The site on this DUF6378 domain-containing protein from Pseudomonadaceae poses a mixed chemical problem. Its mostly helical surface sets aliphatic and aromatic side chains among both acids and bases, so a binder has to cover nonpolar patches without burying unpaired charges or crowding like ones together.

The target sequence is: MRAPDFLKAGLGHMQDRAVTYDKPQGERSMGMTVALANVLLAEKLREPLSEEDGWNFMELLKLVRSKQGEFKADNYEDRAAYAGLAGEAAFDERGPKAADQDCIFIEAAPPAGGRS

The starting binder, a nanobody, is: QVQLVESGGGSVQAGGSLRLSCAASGNTDSIFGNGWFRQAPGKEREGVAALIVSTEKVYYADSVKGRFTVSLDNAKNTVYLQMNSLKPEDTALYYCAALADDDDDDDDDGWFSGYWGQGTQVTVSA

A model of the two together, with the target as the first chain:
């Protein structure tokens, strides 16, 4: 495998898992996972976990596992996908928005609740 | 596939009690976590309680601790939220949630199936 092959496989894994686990409204399954974790871990956390934190945790898990055994391509392929998903979550939380950029106050569109 | 049906919402005066139910059907054996969430008008959805199925341990948000209790009836696949000493601030649309692992391929990929009920309204008047 060459470097692009790992990125292509990571994209493929992300798309296959999205069909299986994500809601039609575009909500990632990590959203519910961290929402439950924030209730469970509230007394241990200084701040609530974000969805980005959830994907970053999974990336660390794969990094550690890549050092512990025989070569497994999915350890690297999944890290590529998690980096993209973390970036998406970060963008959704603190990225530029059309309303913020235009300085025009309109009623916020309802969250789409899913991808189309 | 899991379906969740909430019931037990309604209107009550401050200091009152309500019991919400969340009945699960379908592949309920795959559920490893349950939760109750709420969303008040103009606010973000917030977690109220989380249940870990394997240990039956329940965790509560500070705002409801001591007033709300979660219980599980395994025979009926139903999770309950007993809400006592209700306050106007508890007024919200309440959702039950279930987190399931339907995939048997890779146990560390971070992808689970998340299921929400349609919500049940709780209104607490002063």
């Amino acid at each position: 495998m060459r470097a692009p092959d790992f990125l292509k496989a990571g994209l493929g894994h992300m798309q296959d898992r999205a069909v299986t686990y994500d809601k039609p409204q575009g909500e990632r399954s990590m959203g519910m996972t961290v929402a439950l974790a924030n209730v469970l871990l509230a007394e241990k956390l200084r701040e609530p976990l974000s969805e980005e934190d959830g994907w970053n945790f999974m990336e660390l898990l794969k990094l550690v596992r890549s050092k512990q055994g025989e070569f497994k391509a999915d350890n690297y392929e999944d890290r590529a996908a998690y980096a993209g998903l973390a970036g998406e979550a970060a963008f959704d939380e603190r990225g530029p928005k059309a309303a913020d950029q235009d300085c025009i106050f309109i009623e916020a569109a309802p969250p789409a609740g899913g991808r189309s | 596939q899991v379906q969740l049906v909430e019931s037990g919402g309604g209107s009550v005066q401050a200091g009152g009690s309500l019991r919400l139910s969340c009945a699960a059907s379908g592949n309920t054996d795959s559920i490893f976590g349950n939760g109750w969430f709420r969303q008040a008008p103009g606010k973000e959805r917030e977690g109220v309680a989380a249940l870990i199925v394997s240990t039956e341990k329940v965790y509560y948000a500070d705002s409801v601790k001591g007033r709300f209790t979660v219980s599980l009836d395994n025979a009926k696949n139903t999770v309950y939220l007993q809400m006592n000493s209700l306050k106007p601030e508890d007024t919200a649309l309440y959702y039950c949630a279930a987190l399931a692992d339907d995939d048997d391929d890779d146990d560390d990929d971070g992808w689970f199936s998340g299921y929400w009920g349609q919500g049940t309204q709780v209104t607490v008047s002063a």

Numbering runs sequentially along each chain and follows no antibody scheme. The structures and all effects on binding come from a prediction model, so treat them as plausible guesses rather than measurements.

At the start, the binder's Phe37, Ala97, Leu99 and Trp116 cover the target helix from Met32 to Leu36, while CDR2 meets target Val39 and Leu40. CDR3 carries a long run of aspartates, followed by Trp111, which lies against target residues including Arg17, Tyr21 and Trp55. Each candidate is made from the running best, initially this design, and compared with it.

## Candidate 1: Y115N

Y115N in CDR3 ranks lower than the starting design. The tyrosine only grazes target Lys23 and Met32, and asparagine keeps just the light touch on Met32. Nearby, binder Phe112 loses its backbone hydrogen bond to target Ser29. The tyrosine may help shape the loop, since its own contacts explain little.

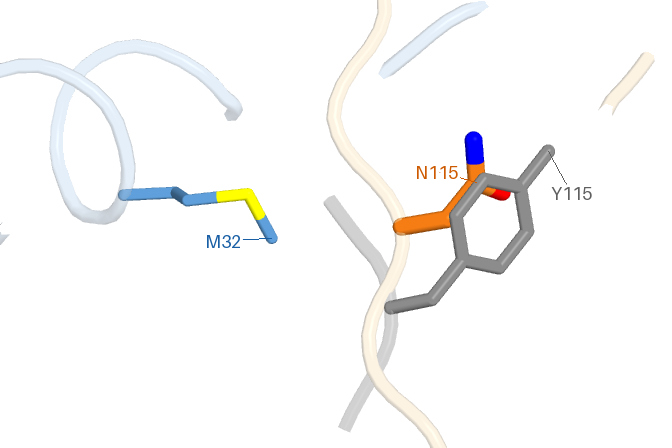
Y115N near target Met32, with the old side chain gray, the new one orange and target residues blue. Dashes in these pictures mark polar contacts in a single prediction; the text follows the consensus of the predictions, so the two can differ.

## Candidate 2: G33L

G33L in CDR1 is computed to be about neutral and is not kept. Glycine has no stable partner, whereas leucine reaches target Leu36 and Leu40. That is a sensible hydrophobic match, but the backbone bond from binder Phe112 to target Ser29 disappears, possibly offsetting it.

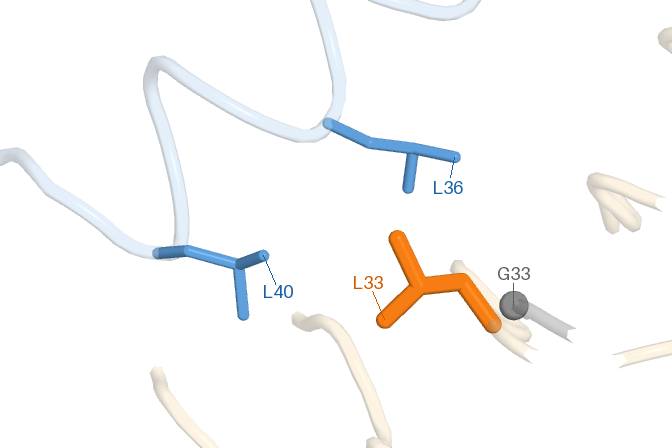
G33L with target Leu36 and Leu40.

## Candidate 3: D107E and W111L

Together, D107E and W111L in CDR3 leave the ranking essentially unchanged, and neither is carried forward. Leu111 retains target Tyr21 and Trp55 and adds Met58, but gives up Arg17, Asp22 and Leu85. Binder Glu107 comes close to another acid, target Asp74. A smaller hydrophobe seems tolerable at 111, at least in this pairing.

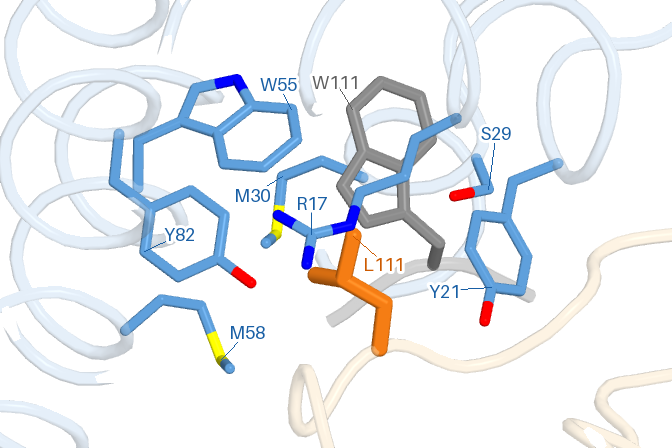
W111L among target residues including Tyr21, Trp55 and Met58.

## Candidate 4: I52L and Y59G

The CDR2 pair I52L and Y59G is predicted to stabilize the complex and becomes the running best. Leu52 rests on target Leu40 as isoleucine did, while Gly59 surrenders most of the tyrosine's contact with target Val39 and Leu40. Binder Ala50 now reaches Leu40 too, and binder Asp62 no longer sits near target Glu43. Closer seating and less repulsion could explain the gain, though neither mutation can be credited alone.

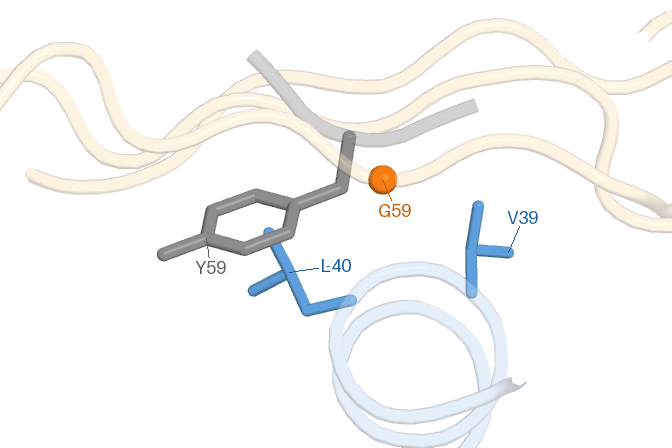
Y59G beside target Val39 and Leu40.

## Candidate 5: G35N

With G35N in CDR1, the design is expected to be a much weaker binder. Gly35 sits just within reach of target Leu36. Asparagine presses on target Met32 and the pose shifts, with binder Phe37 leaving target Ala35 and Leu36, and binder Ala50 leaving Val39. There is probably too little room here for a side chain, particularly a polar one facing a nonpolar helix.

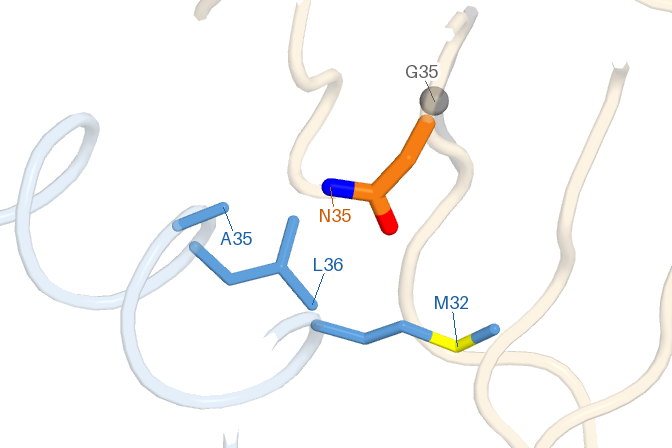
G35N near target Met32, Ala35 and Leu36, with the old binder laid onto the new pose.

## Candidate 6: D107S

D107S in CDR3 makes no appreciable difference to the ranking, so the aspartate stays. In the running best it forms salt bridges with target Lys62 and Arg65 but also lies near target Asp74 and Asp78. Serine has no lasting contact, so the lost attraction and the relieved repulsion plausibly cancel.

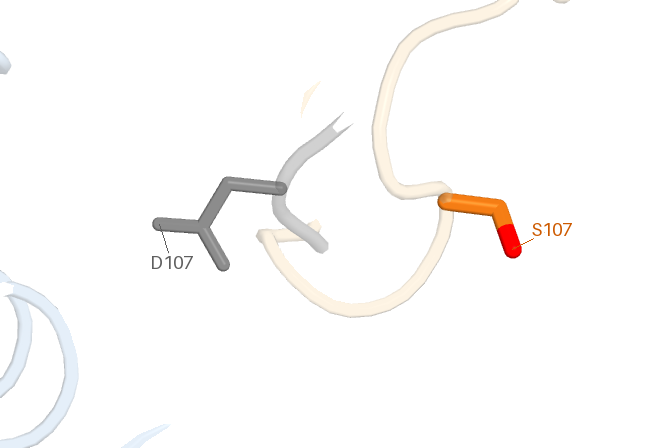
D107S with the old binder laid onto the new pose and no target residue close enough to draw.

## Candidate 7: G35Y and G114W

Combining G35Y in CDR1 with G114W in CDR3 is computed to be highly unfavorable. Beforehand, Gly35 lies close to target Leu36 and Gly114 makes a backbone hydrogen bond to target Lys23. Afterward, the binder cannot be placed reliably, leaving no new contacts to interpret. Crowding by the aromatic rings is a reasonable guess, but the blame cannot be divided.

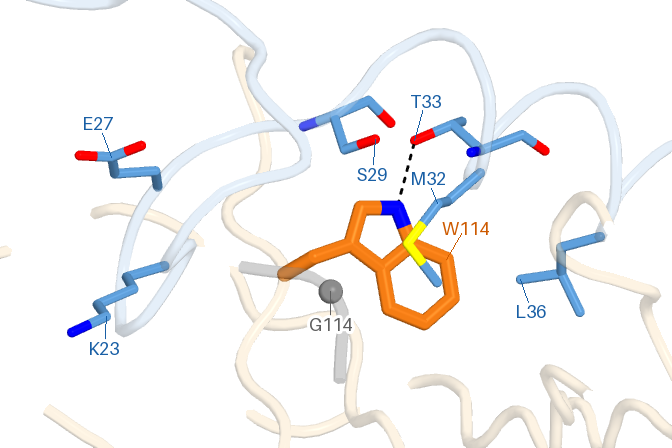
G114W with target residues including Lys23, Glu27 and Met32.

## Candidate 8: T55G and K57T

T55G with K57T, both in CDR2, ranks level with the running best and is set aside. Position 55 has no persistent contact either way. Lys57 skims target Leu40 and Lys44, and threonine still skims Leu40. Both positions look peripheral to the interface.

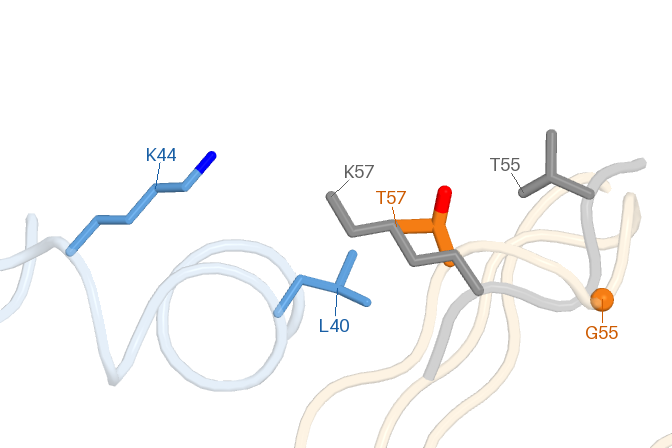
K57T and T55G with target Leu40 and Lys44.

## Candidate 9: S113Y

S113Y in CDR3 ranks higher and joins the running best. Serine hardly reaches target Tyr21, whereas tyrosine lies against both Thr20 and Tyr21. The ring presumably supplies a broad surface for the threonine methyl and the target's aromatic ring, and no other contact is sacrificed.

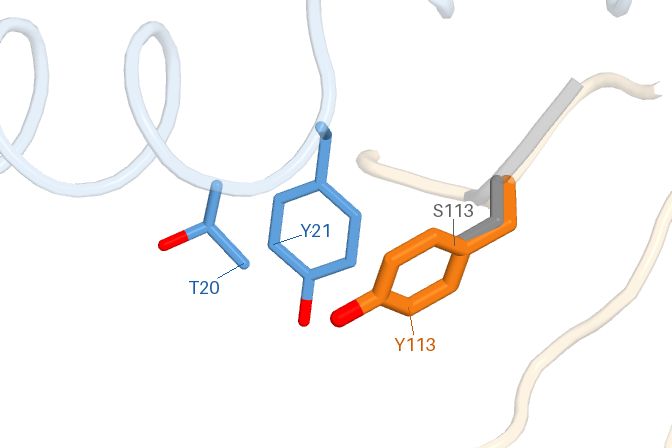
S113Y beside target Thr20 and Tyr21.

## Candidate 10: F112N

Next door in CDR3, F112N is predicted to destabilize the complex. Phenylalanine leans on target Thr33, and asparagine trades that for a backbone hydrogen bond to target Ser29. The likely cost is nonpolar packing. A polar group must shed water to make a hydrogen bond, so the net return is often small.

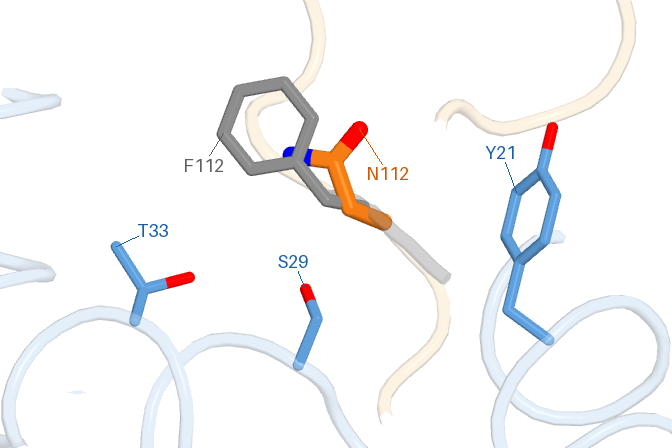
F112N with target Tyr21, Ser29 and Thr33.

## Candidate 11: Y113V

Y113V is expected to give a weaker binder. The tyrosine's packing on target Thr20 and Tyr21 dwindles to a slight touch on Thr20, and binder Asp109 switches its salt bridge from target Arg17 to Arg65. Hydrophobicity alone appears insufficient at 113, where short, branched valine lacks the ring's reach.

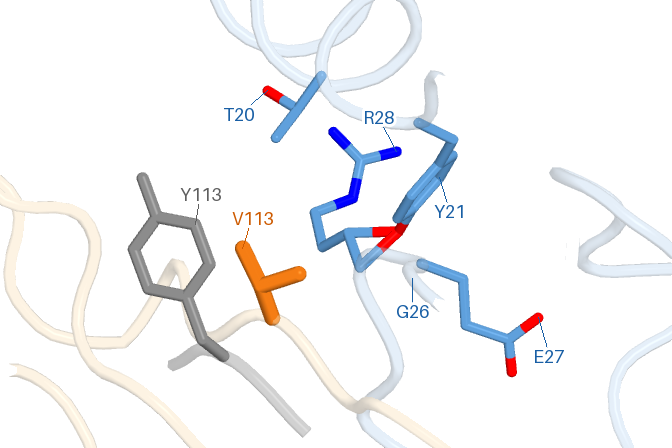
Y113V with target residues including Thr20 and Tyr21.

## Candidate 12: V58L and G110R

V58L in CDR2 plus G110R in CDR3 ranks lower. Position 58 stays at the margin of target Leu40. Gly110 lightly contacts target Met30, Trp55, Met58 and Tyr82, while arginine reaches His13 and forms salt bridges with Asp74 and Asp78. Meanwhile, binder Asp109 loses target Arg17. Rearranging the loop may cost more than the new ion pairs repay, although the mutations are not tested separately.

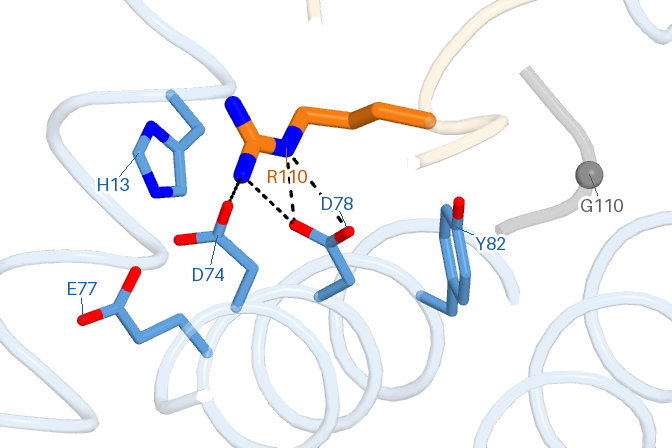
G110R near target His13, Asp74, Asp78 and Tyr82, with the old binder laid onto the new pose.

## Candidate 13: L52P

L52P in CDR2 is computed to be unfavorable. Both residues contact target Leu40, so local packing does not explain the result. Farther away, binder Asp109 loses its packing on target Arg17 and its backbone bond to Tyr82. Proline restricts the backbone and lacks an amide hydrogen, which might distort this strand.

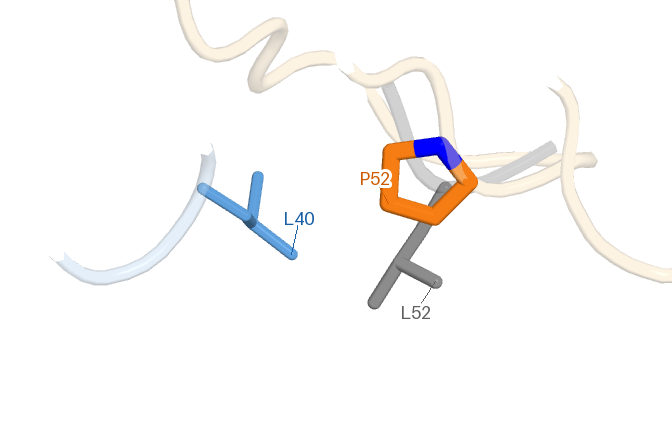
L52P next to target Leu40.

## Candidate 14: G33L

G33L, now on a background carrying I52L, Y59G and S113Y, is predicted to stabilize the complex and enters the running best. Leucine meets target Leu36 where glycine offered no steady contact. In CDR3, Asp108 takes over the salt bridge to target Arg17 from Asp109, and Asp107 adds a backbone bond to that arginine, though binder Ala97 leaves target Met32.

The same mutation is neutral in candidate 2. Its value evidently depends on the surrounding design, perhaps because CDR3 settles differently here.

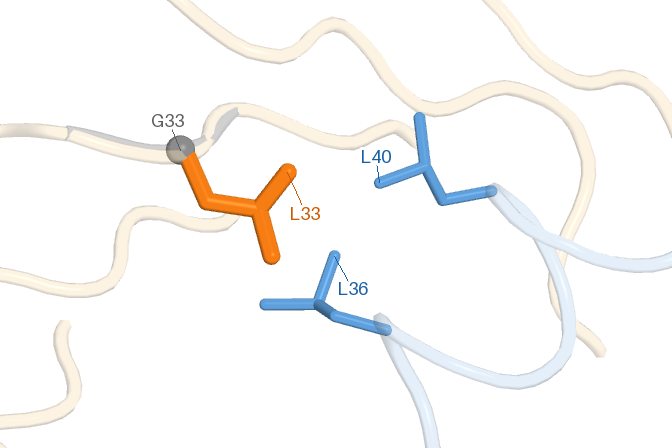
G33L with target Leu36 and Leu40.

## Candidate 15: G35I and Y113V

G35I together with Y113V ranks far lower. No trustworthy pose emerges to show what becomes of Gly35's approach to target Leu36 or Tyr113's packing on target Thr20 and Tyr21. Y113V is already unfavorable alone in an earlier background, and a branched side chain at 35 probably adds crowding.

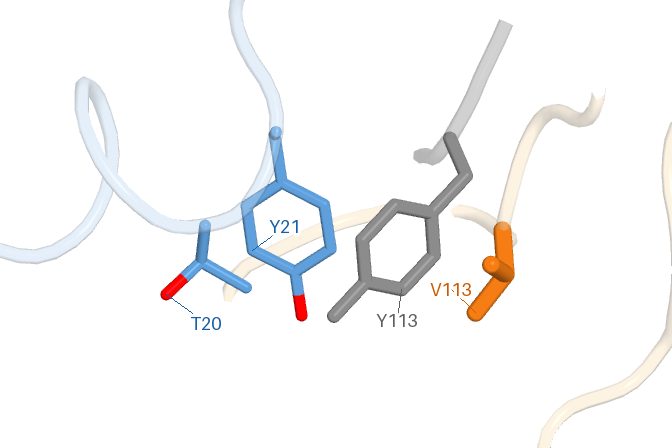
Y113V with target Thr20 and Tyr21.

## Candidate 16: G114R

A weaker binder is expected from G114R in CDR3. Glycine's backbone bond to target Lys23 gives way to a salt bridge with Glu27, hydrogen bonds to the Tyr21 and Glu27 backbones, and broad packing. However, binder Trp116 loses its hydrogen bond to Glu27, and Trp111 loses target Ala18 and Ser29. Arginine seems to win its contacts at its neighbors' expense.

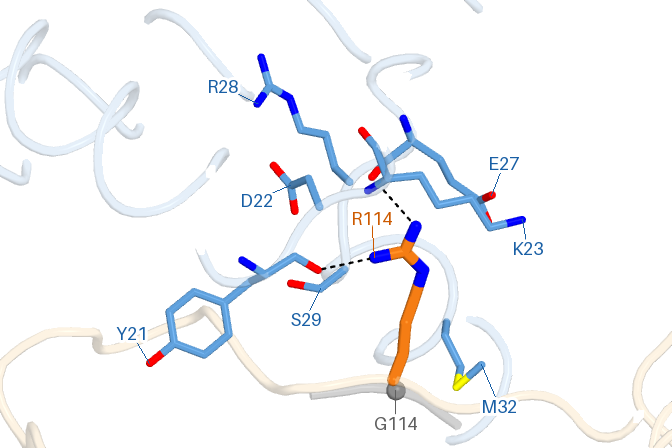
G114R among target residues including Tyr21, Lys23, Glu27 and Ser29.

## Candidate 17: A50S and D109Q

A50S in CDR2 and D109Q in CDR3 are jointly predicted to destabilize the complex severely. Ser50 retains target Val39 and Leu40 and bonds to the Leu36 backbone, but brings a hydroxyl into nonpolar surroundings. Gln109 merely rests on target Arg65, without the aspartate's salt bridges to Lys62 and Arg65 or its backbone bond to Tyr82. Binder Gly114 also loses its bond to target Lys23. Lost charge pairing is a plausible cause, but either mutation could contribute.

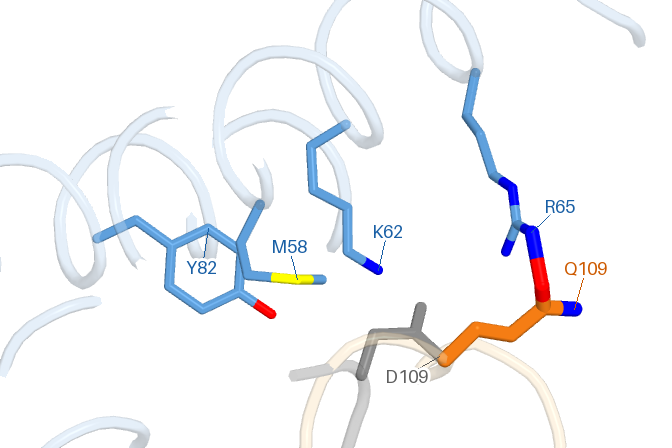
D109Q with target Met58, Lys62, Arg65 and Tyr82.

## Candidate 18: Y113S

Y113S, which restores the original serine, ranks far lower. Packing on target Thr20 and Tyr21 shrinks to a faint contact with Tyr21. Binder Asp107 and Asp108 also release target Arg17, which returns to Asp109. This suggests that the tyrosine supports the wider CDR3 arrangement as well as making its own contacts.

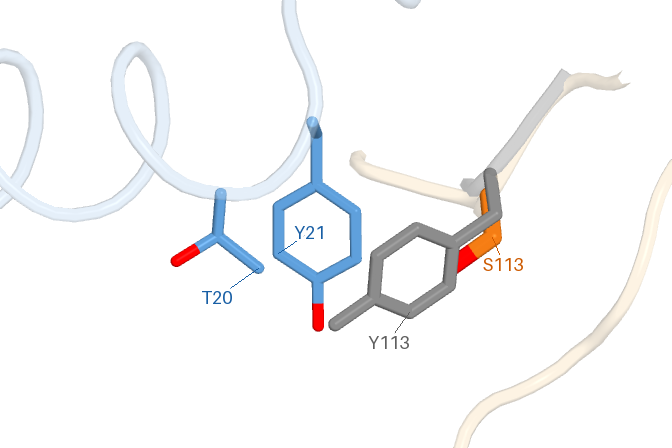
Y113S beside target Thr20 and Tyr21.

## What this target asks of a binder

The best design overall is candidate 14, carrying G33L, I52L, Y59G and S113Y. It ranks far higher than the start, and its interface is predicted with confidence.

Its sequence is: QVQLVESGGGSVQAGGSLRLSCAASGNTDSIFLNGWFRQAPGKEREGVAALLVSTEKVGYADSVKGRFTVSLDNAKNTVYLQMNSLKPEDTALYYCAALADDDDDDDDDGWFYGYWGQGTQVTVSA

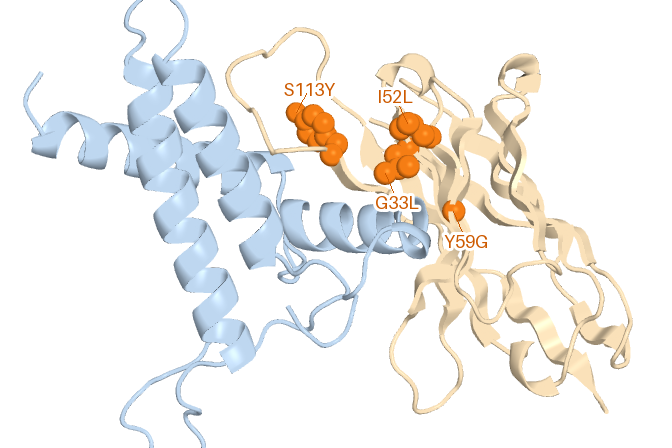
The whole final complex, with the target pale blue, the binder pale orange and side chains that differ from the start as orange spheres.

The predictions favor a close nonpolar fit over the target helix from Met32 to Leu40, supplied by binder Leu33, Phe37, Ala50, Leu52, Leu99 and Trp116. Small residues belong in that fit too. Glycine at 59 is favored together with Leu52, and every candidate that replaces Gly35 ranks far lower.

In CDR3, they favor an aromatic ring at 113 against target Thr20 and Tyr21, phenylalanine at 112 against Thr33, and a hydrophobe at 111 against Tyr21 and Trp55. Acids suit binder positions 108 and 109, facing target Arg17 and the Lys62 and Arg65 pair respectively. Positions 55, 57 and 107 appear more forgiving.

The changes to avoid, on these predictions, are added bulk at 35 or 114, proline at 52, asparagine at 112, short side chains at 113, and the pairs A50S with D109Q and V58L with G110R. Weigh any new salt bridge against the contacts it displaces, and consider retesting a neutral mutation once the rest of the interface has changed.